Student: Here is the target, the C-terminal domain of the RNA polymerase alpha chain from Mucilaginibacter: MESAKNDILLIPIEKLKLSSGCIANMKDLEICSLQDFINKGWQRILEMEDFDYIKFNEVIRYLNSNGLVYLLEKKD

The starting antibody Fv, numbered sequentially along each chain: VH: EVQLVESGGGLVQPGGSLRLSCAASGYTFLFYFAHWVRQAPGKGLEWIGGIMAFLSFQIFSPKFKGRFTISADTSKNTAYLQMNSLRAEDTAVYYCARMNDDGGLLYWGQGTLVTVSS VL: DIQMTQSPSSLSASVGDRVTITCRASSSELYLDVHWYQQKPGKAPKLLIYSTSKLESGVPSRFSGSRSGTDFTLTISSLQPEDFATYYCQQDHQNITFGQGTKVEIK

This is the structural model for those sequences.
Amino acid sequence: MESAKNDILLIPIEKLKLSSGCIANMKDLEICSLQDFINKGWQRILEMEDFDYIKFNEVIRYLNSNGLVYLLEKKD
Amino acid sequence: EVQLVESGGGLVQPGGSLRLSCAASGYTFLFYFAHWVRQAPGKGLEWIGGIMAFLSFQIFSPKFKGRFTISADTSKNTAYLQMNSLRAEDTAVYYCARMNDDGGLLYWGQGTLVTVSS
Amino acid sequence: DIQMTQSPSSLSASVGDRVTITCRASSSELYLDVHWYQQKPGKAPKLLIYSTSKLESGVPSRFSGSRSGTDFTLTISSLQPEDFATYYCQQDHQNITFGQGTKVEIK
């Protein structure tokens, strides 16, 4: 089944092909999907206490590999 | 193939400055951290800091913040380490390495030697 | 940030010996991962084990990694001549720190 670009944004974060550490960190940041990541905004994510730059970068590359990194350049 | 090539090492006097370059190829430079790691002669590995060019996002070891700065030029796929107020203990081989998703450093350059001596 | 205390600083061993190298983390983080590197003189470090226990492609199966609490262990089950080198652990929680290194020498 082909996914539209935006379908992946709503998949629960734990079902994505991300490391277990990344999934745990995103949940600690109250991010349960890529849509949550986009909506919260990378500027706010950087300010959060549980921020982890390695896991953040993993999500950035995941977005890029799915053609979605442009969503980080929009007002969220 | 992924390649990282350091350059810019050499002899410099204490108190001097030096800029190292890490030219990257074979991957999407913009979205991976490039890290600087040094190794003094006969000593262990010491992390300096890293940069992801996409957001100009940098992270530093507290030991080096202030004296060293990191930048990137995406048009040249190159990361830079600017070292200021150099001291004899900064004498080392300086490596750049690309971080993978898991946080490991799989790809390393060959290193460039910096010697700080009067 | 998390400090990694690596031991021993050096060891002497014979071909065929089991070799164990330990890194102890200064903090007990549930999702802390440690990576292990081999370095030979004049060469850049080579990644052996990533994410605590996963073997990097092309690395012999005699190398393994494990964790118990704050202790992370690299094991070489049967030392080979090409394994005489210096080994480093590296943690990646929020920043990067390396252990001090363990030099494995021929007895």
């Amino acid at each position: 089944m082909e996914s539209a670009k935006n379908d992946i944004l709503l998949i629960p974060i734990e079902k994505l092909k991300l490391s277990s550490g990344c999934i745990a960190n995103m949940k600690d940041l109250e991010i349960c999907s890529l849509q949550d990541f986009i909506n919260k905004g990378w500027q706010r994510i950087l300010e959060m206490e549980d921020f982890d730059y390695i896991k953040f970068n993993e999500v950035i590359r995941y977005l890029n590999s799915n053609g979605l990194v442009y969503l980080l350049e929009k007002k969220d | 193939e992924v390649q990282l090539v350091e350059s810019g090492g050499g002899l410099v006097q204490p108190g001097g400055s030096l800029r190292l370059s890490c030219a990257a190829s074979g991957y999407t430079f913009l979205f991976y951290f490039a890290h600087w790691v040094r190794q003094a002669p006969g000593k262990g590995l010491e992390w300096i800091g890293g940069i992801m060019a996409f957001l100009s996002f940098q992270i530093f070891s507290p030991k080096f913040k202030g004296r060293f700065t990191i930048s990137a030029d995406t048009s040249k796929n190159t990361a830079y380490l600017q070292m200021n107020s150099l001291r004899a203990e900064d004498t080392a081989v300086y490596y750049c390495a690309r971080m993978n998703d898991d946080g490991g450093l799989l790809y390393w350059g060959q290193g460039t030697l910096v010697t700080v001596s009067s | 940030d998390i400090q990694m205390t690596q031991s021993p600083s050096s060891l002497s061993a014979s071909v065929g010996d089991r070799v164990t190298i330990t890194c102890r983390a200064s903090s007990s983080e549930l999702y802390l991962d440690v990576h292990w590197y081999q370095q030979k003189p004049g060469k850049a470090p080579k990644l052996l084990i990533y994410s605590t226990s996963k073997l990097e492609s092309g690395v012999p199966s005699r190398f393994s990694g494990s964790r118990s609490g704050t202790d992370f262990t690299l094991t070489i089950s049967s030392l080979q001549p090409e394994d005489f080198a210096t080994y480093y652990c590296q943690q990646d929680h929020q920043n990067i720190t390396f252990g001090q290194g363990t030099k494995v020498e021929i007895k």

How does it sit?

Tutor: Mostly against the target's helices. In VH, CDR-H1 Phe31 covers target Ile60, Asn64 and Val69, while Phe33 meets Tyr53 and Asn57. CDR-H2 lays Met52, Phe54, Leu55 and Phe57 across a largely hydrophobic surface including target Trp42, Leu46, Phe56 and Ile60. CDR-H3 Asp101 forms a salt bridge with target Arg61. VL Tyr31 and Asp92 reach target Ala24 and Ile54, respectively. All structures and outcomes here are computed predictions, and real binding may differ.

Student: What happens with VH Phe54 to Ile, VH Asp101 to Pro and VL His93 to Tyr?

Tutor: The predicted effect is strongly negative. The model cannot place the antibody reliably, so the new contacts are unknown. The ring covering target Ile60, Val69 and Leu72 and the charge pairing with Arg61 disappear together; either loss could matter.

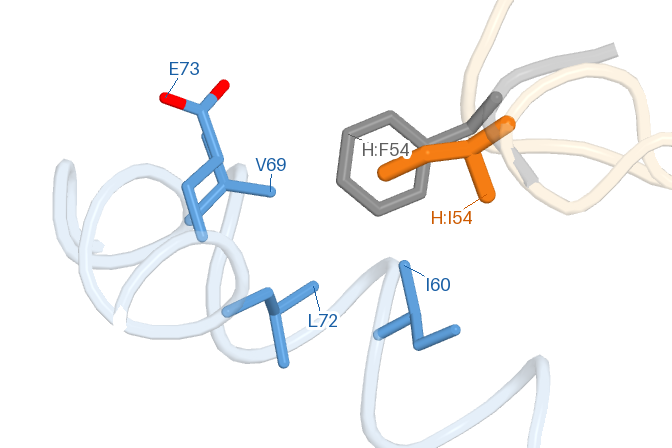
VH Phe54 to Ile near target Ile60, Val69 and Leu72, with the old side chain gray, the new orange and target residues blue. The close-ups each come from a single predicted structure, whose polar contacts are dashed; only those that persist from model to model count as bonds in the text.

Student: And VH Met52 to Thr, VH Leu55 to Trp and VL Asp92 to Leu?

Tutor: That comes out far behind in the prediction, again without a dependable arrangement. Thr may be too short to replace Met against target Asn57 and Ile60, or Trp too bulky beside Trp42 and Phe56.

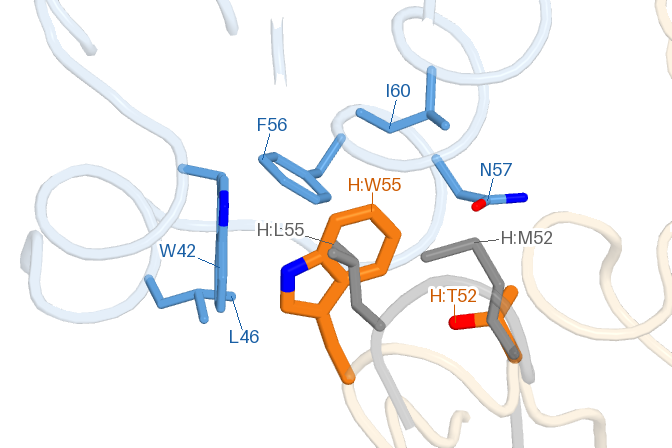
VH Leu55 to Trp and Met52 to Thr near target Trp42, Phe56, Asn57 and Ile60.

Student: What about VH Met52 to His with VH Leu55 to Met?

Tutor: The modelled interaction gets weaker. His hydrogen-bonds to target Asn57 but leaves Ile60, while Met55 trades Trp42 for Ile60. VH Phe31 also loses its backbone bond to Asn57. The new polar contacts apparently fail to compensate.

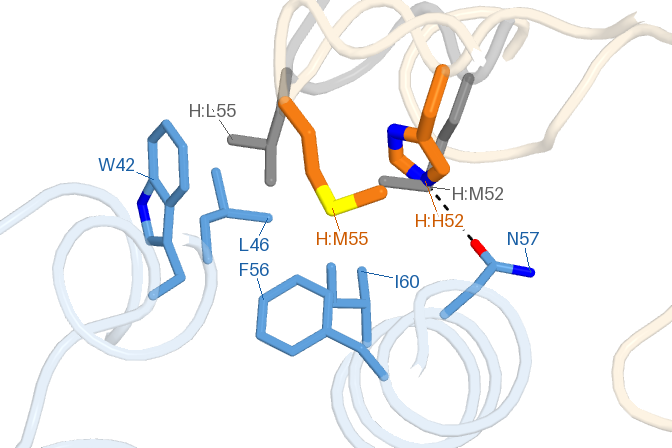
VH Leu55 to Met and Met52 to His near target Trp42, Phe56, Asn57 and Ile60.

Student: In CDR-L3, how do VL Asp92 to Ser and His93 to Ser fare?

Tutor: They come out ahead in the prediction and become the best design so far. Both serines only graze the target, but VL Gln94 gains a hydrogen bond to the backbone of target Phe51. Removing a charge from beside hydrophobic Ile54 may help.

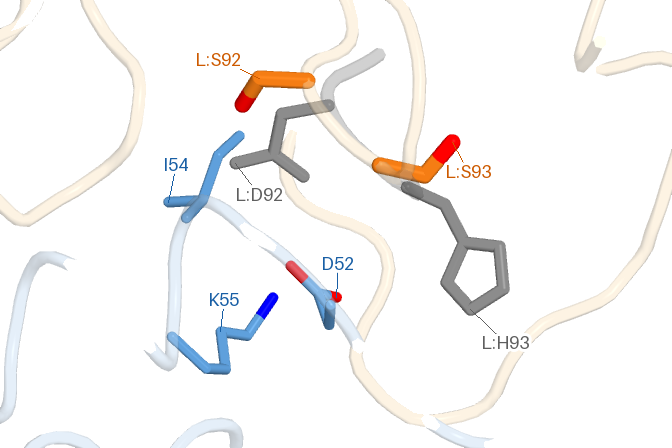
VL His93 to Ser and Asp92 to Ser near target Asp52, Ile54 and Lys55.

Student: From there, VH Phe31 to Tyr, VH Gly103 to Asn and VL Ile96 to Phe?

Tutor: The predicted effect is positive, and all three carry forward. Tyr keeps most of Phe's contacts. Asn103, in CDR-H3, adds a hydrogen bond to target Arg61, which glycine has no side chain to make, and Phe96 settles against Tyr53 and Ile54. The credit cannot be divided.

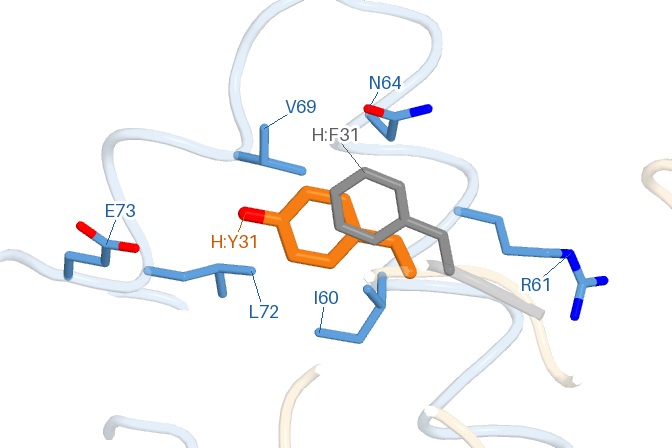
VH Phe31 to Tyr near target Ile60, Asn64, Val69 and Glu73.

Student: What of VH Asp101 to Asn, VL Tyr31 to Trp and VL Ser93 to Asn?

Tutor: The modelled interaction gets much weaker, and the contacts hardly explain why. Asn101 keeps the backbone bond to target Arg61, Trp covers Ser20, Gly21 and Ala24 as Tyr did, and Asn93 gains a bond to Lys55. Losing the negative charge near Arg61 is one possibility.

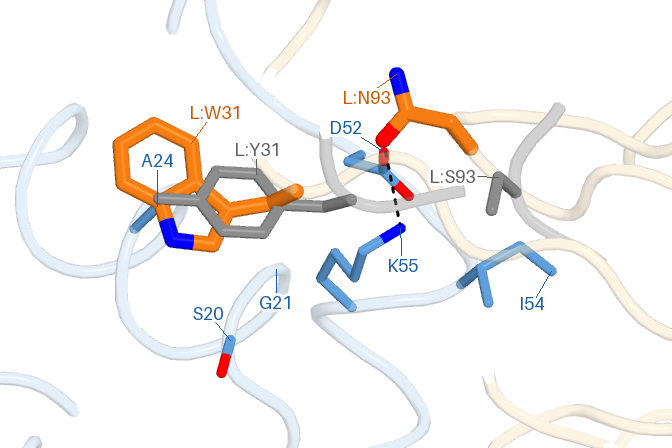
VL Tyr31 to Trp and Ser93 to Asn near target Ser20, Gly21, Ala24 and Lys55.

Student: And VH Leu30 to Arg, VH Phe33 to Ile and VL Ser92 to Asn?

Tutor: This trial comes out ahead in the prediction, giving a new best design so far. Leu30 had no steady contact, whereas Arg forms a salt bridge with target Glu73, which VH Tyr31 now also hydrogen-bonds. Ile33 retains Tyr53 and Asn57, and Asn92 stays peripheral. The bonds to Glu73 are a plausible contributor.

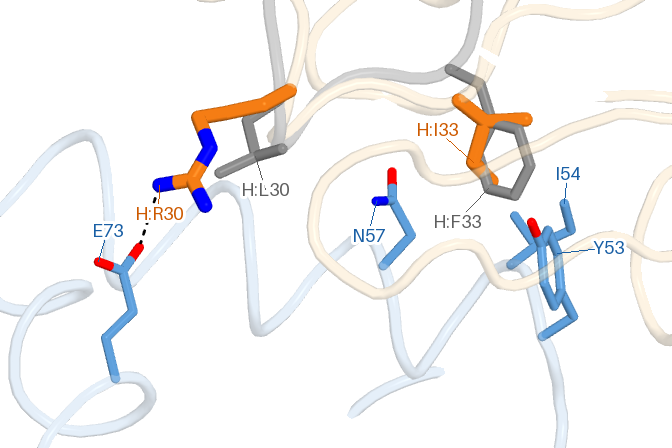
VH Phe33 to Ile and Leu30 to Arg near target Tyr53, Asn57 and Glu73.

Student: How about VH Asp101 to Val, VH Asn103 to Met and VL Tyr31 to Trp?

Tutor: The predicted effect is large and negative. Met rests against target Glu58 but gives up Asn's hydrogen bonds to Glu58 and Arg61. As before, Asp101 is gone and Trp31 reaches nothing new, so either remains a suspect too.

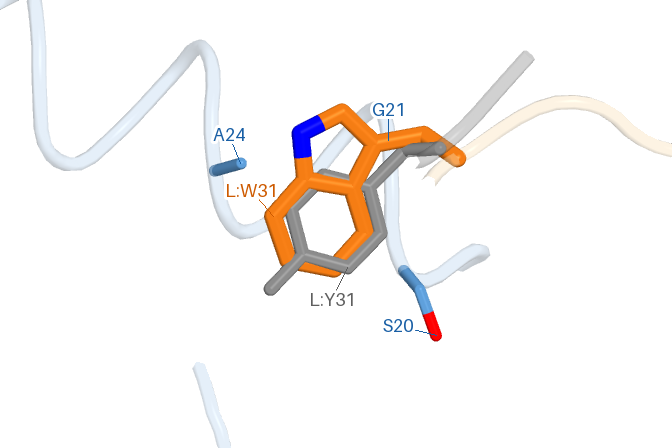
VL Tyr31 to Trp near target Ser20, Gly21 and Ala24.

Student: What does VH Asn103 to Phe do alone?

Tutor: It makes the modelled interaction much weaker. The ring touches target Ile54, Glu58 and Arg61 but cannot replace Asn's hydrogen bonds, and VH Arg98 ends up near the like-charged Arg61. This charged patch seems to suit a small polar side chain.

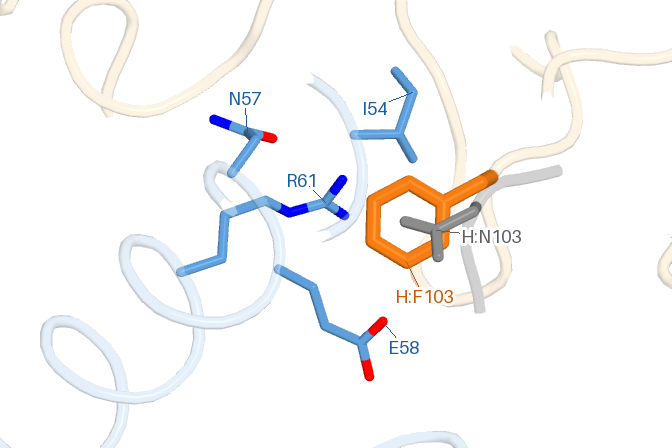
VH Asn103 to Phe near target Ile54, Glu58 and Arg61.

Student: And VH Tyr31 to Phe with VL Asn92 to Met?

Tutor: The prediction is about level, so neither is kept. Phe loses the hydroxyl's bond to target Glu73 but retains the other contacts, while Met leans on Ile54. That bond may be dispensable, or the substitutions may cancel.

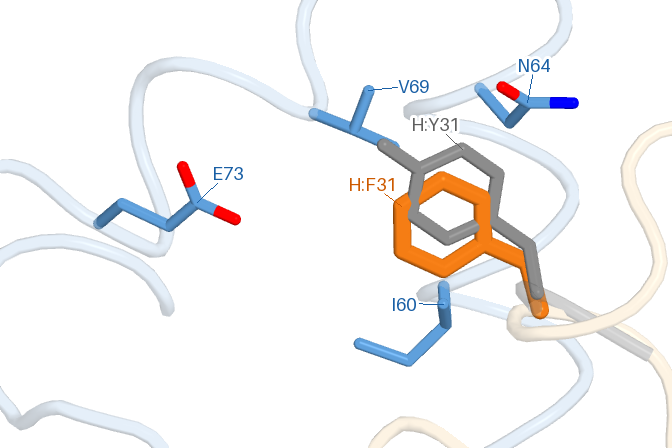
VH Tyr31 to Phe near target Ile60, Asn64, Val69 and Glu73.

Student: What about VL Phe96 to Val?

Tutor: The modelled interaction gets stronger, and this is now the best design so far. Val only brushes target Ile54, where Phe sat firmly, but VH Ile33, Met52 and Phe54 gain contacts with Ile54, Ile60 and Trp42, respectively. The smaller side chain perhaps lets VH settle better.

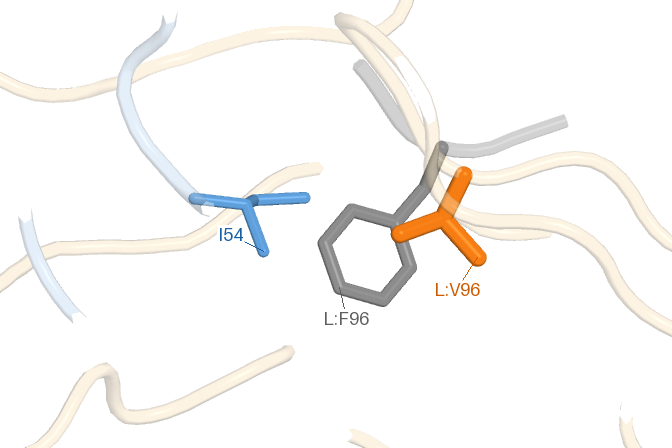
VL Phe96 to Val near target Ile54.

Student: Building on that, VH Leu55 to Thr, VL Asn92 to Ser and VL Gln94 to Gly?

Tutor: The predicted effect is roughly neutral, and Val96's design stays in place. Thr retains target Trp42, Leu46 and Phe56 and hydrogen-bonds to Tyr53. Ser92 meets Ile54, and Gly94 preserves the bond to Asp52, which runs through the backbone.

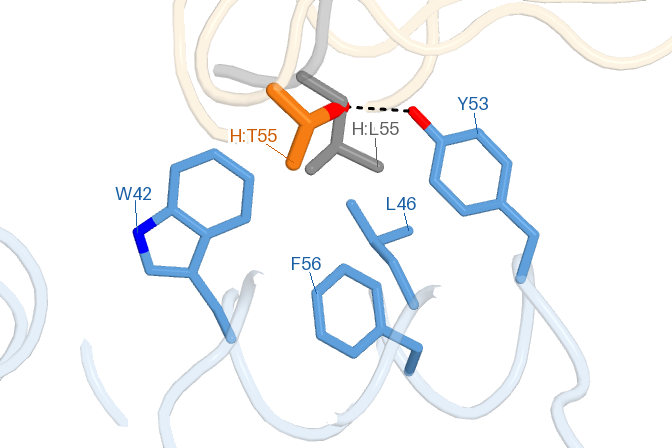
VH Leu55 to Thr near target Trp42, Leu46, Tyr53 and Phe56.

Student: And VH Thr28 to Leu?

Tutor: There is no real predicted change, so Thr stays. Both side chains merely skim target Asn64, suggesting that this edge of CDR-H1 contributes little.

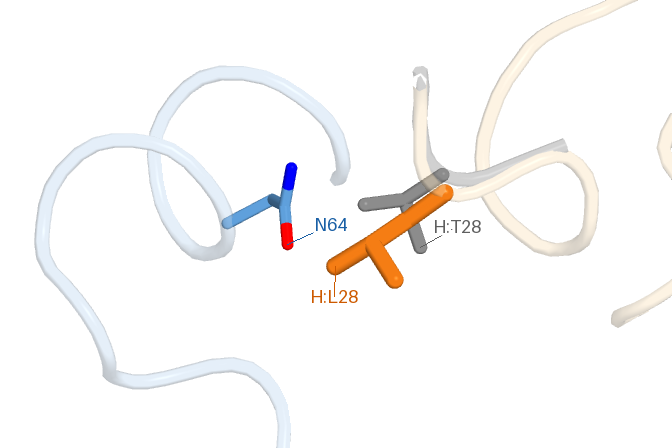
VH Thr28 to Leu near target Asn64.

Student: In VH, what about Leu55 to Met, Asp101 to Trp and Asn103 to Trp?

Tutor: Together they come out far behind in the prediction. Met keeps Leu's partners. Trp101 spreads over target Arg61, Tyr62 and Ser65, while Trp103 bonds to Glu58 but no longer to Arg61. Broader contact apparently cannot replace small polar groups here.

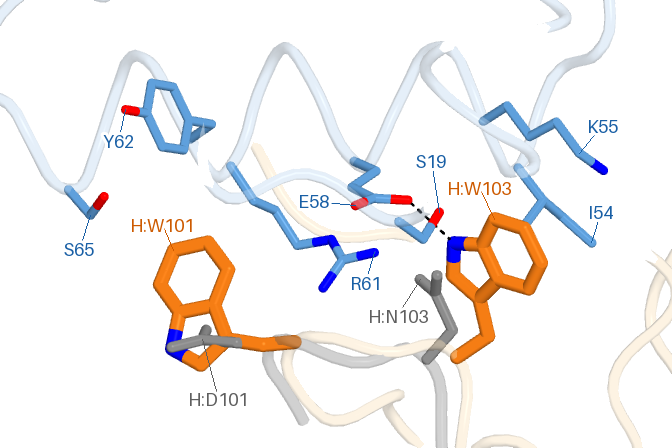
VH Asn103 to Trp and Asp101 to Trp near target Glu58, Arg61, Tyr62 and Ser65.

Student: How do VH Arg30 to Tyr, VL Asn92 to Lys and VL Gln94 to Asp fare?

Tutor: The modelled interaction stays about the same, and none carries forward. Tyr30 loses the salt bridge to target Glu73 and Asp94 the backbone bond to Asp52, but Lys92 forms a salt bridge with Glu58. The gains and losses may balance.

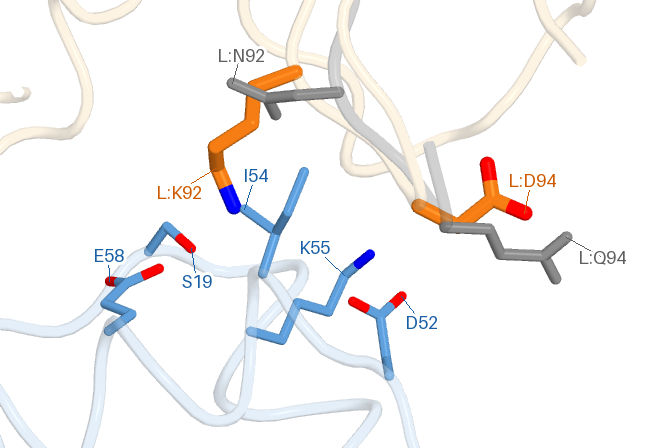
VL Asn92 to Lys and Gln94 to Asp near target Asp52, Ile54 and Glu58.

Student: And VH Tyr31 to Arg, Ile51 to Leu and Phe54 to Met?

Tutor: The predicted effect is sharply negative, with no trustworthy placement of the antibody. Ile51 was marginal, so I suspect the lost rings: Tyr31 covered target Ile60 and Val69, and Phe54 covered Trp42 and Leu72.

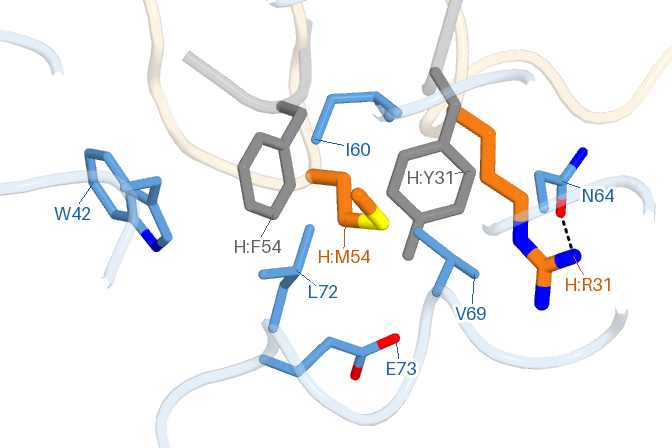
VH Tyr31 to Arg and Phe54 to Met near target Trp42, Ile60, Val69 and Leu72.

Student: What happens with VH Gly50 to Lys and VL Ser93 to Gly?

Tutor: The modelled interaction gets far weaker. Lys puts a long, charged side chain against target Tyr53 and Ile54, plausibly crowding them. Gly93 loses the hydrogen bond Ser now makes to Lys55, and VL Gln94 lets go of Asp52.

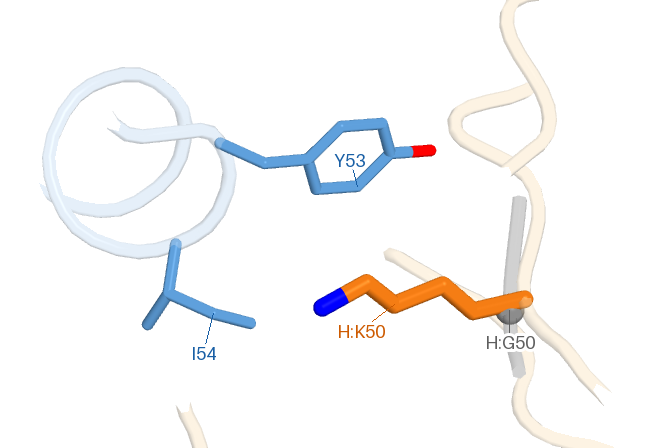
VH Gly50 to Lys near target Tyr53 and Ile54.

Student: And VH Asn103 to Trp with VL Ser93 to Trp?

Tutor: The pair comes out far behind in the prediction. Both rings make contact, but the hydrogen bonds from position 103 to target Arg61 and from 93 to Lys55 vanish. VH Tyr31 also loses Ile60 and Glu73, so the bulk may be shifting the interface.

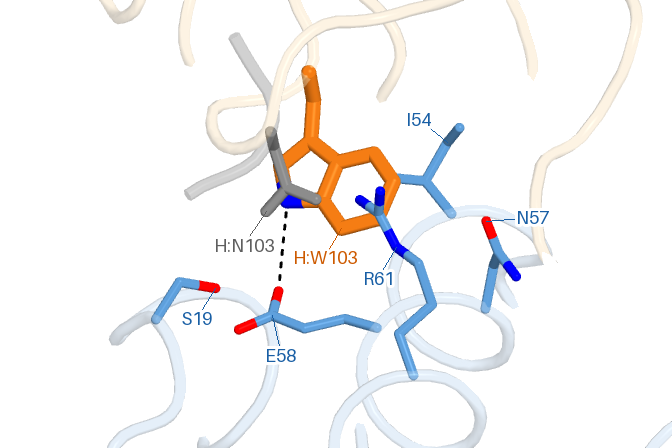
VH Asn103 to Trp near target Ile54, Glu58 and Arg61.

Student: Which design is best overall?

Tutor: The one completed by VL Val96, far ahead of the start in the prediction, with a confidently modelled interface. It also carries VH Arg30, Tyr31, Ile33 and Asn103, and VL Asn92 and Ser93.

Its sequence: VH: EVQLVESGGGLVQPGGSLRLSCAASGYTFRYYIAHWVRQAPGKGLEWIGGIMAFLSFQIFSPKFKGRFTISADTSKNTAYLQMNSLRAEDTAVYYCARMNDDNGLLYWGQGTLVTVSS VL: DIQMTQSPSSLSASVGDRVTITCRASSSELYLDVHWYQQKPGKAPKLLIYSTSKLESGVPSRFSGSRSGTDFTLTISSLQPEDFATYYCQQNSQNVTFGQGTKVEIK

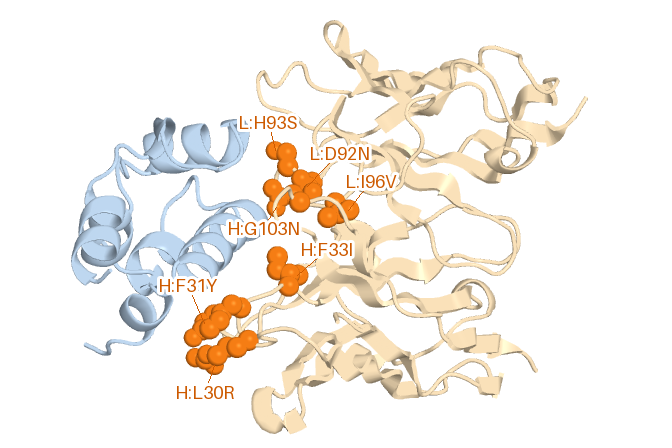
The final complex, target pale blue and binder pale orange, with side chains changed from the start as orange spheres.

Student: So what does this target want from a binder?

Tutor: The predictions favor hydrophobic coverage flanked by polar contacts. Aromatic rings at VH 31 and 54, with Ile33, Met52, Leu55 and Phe57, cover the surface around target Trp42, Leu46, Tyr53, Ile60 and Val69. VH Asn103 bonds to Glu58 and Arg61, with Asp101 nearby, while VH Arg30 pairs with Glu73 and VL Ser93 with Lys55. At VL 96, Val beats Phe. VH 28 and VL 92 and 94 appear tolerant.

The clearest thing to avoid is a bulky hydrophobic side chain at VH 103. Replacing VH Phe54, Asp101 or Gly50, or putting Trp at VL 31 or 93, also looks risky, although those substitutions only appear in combinations.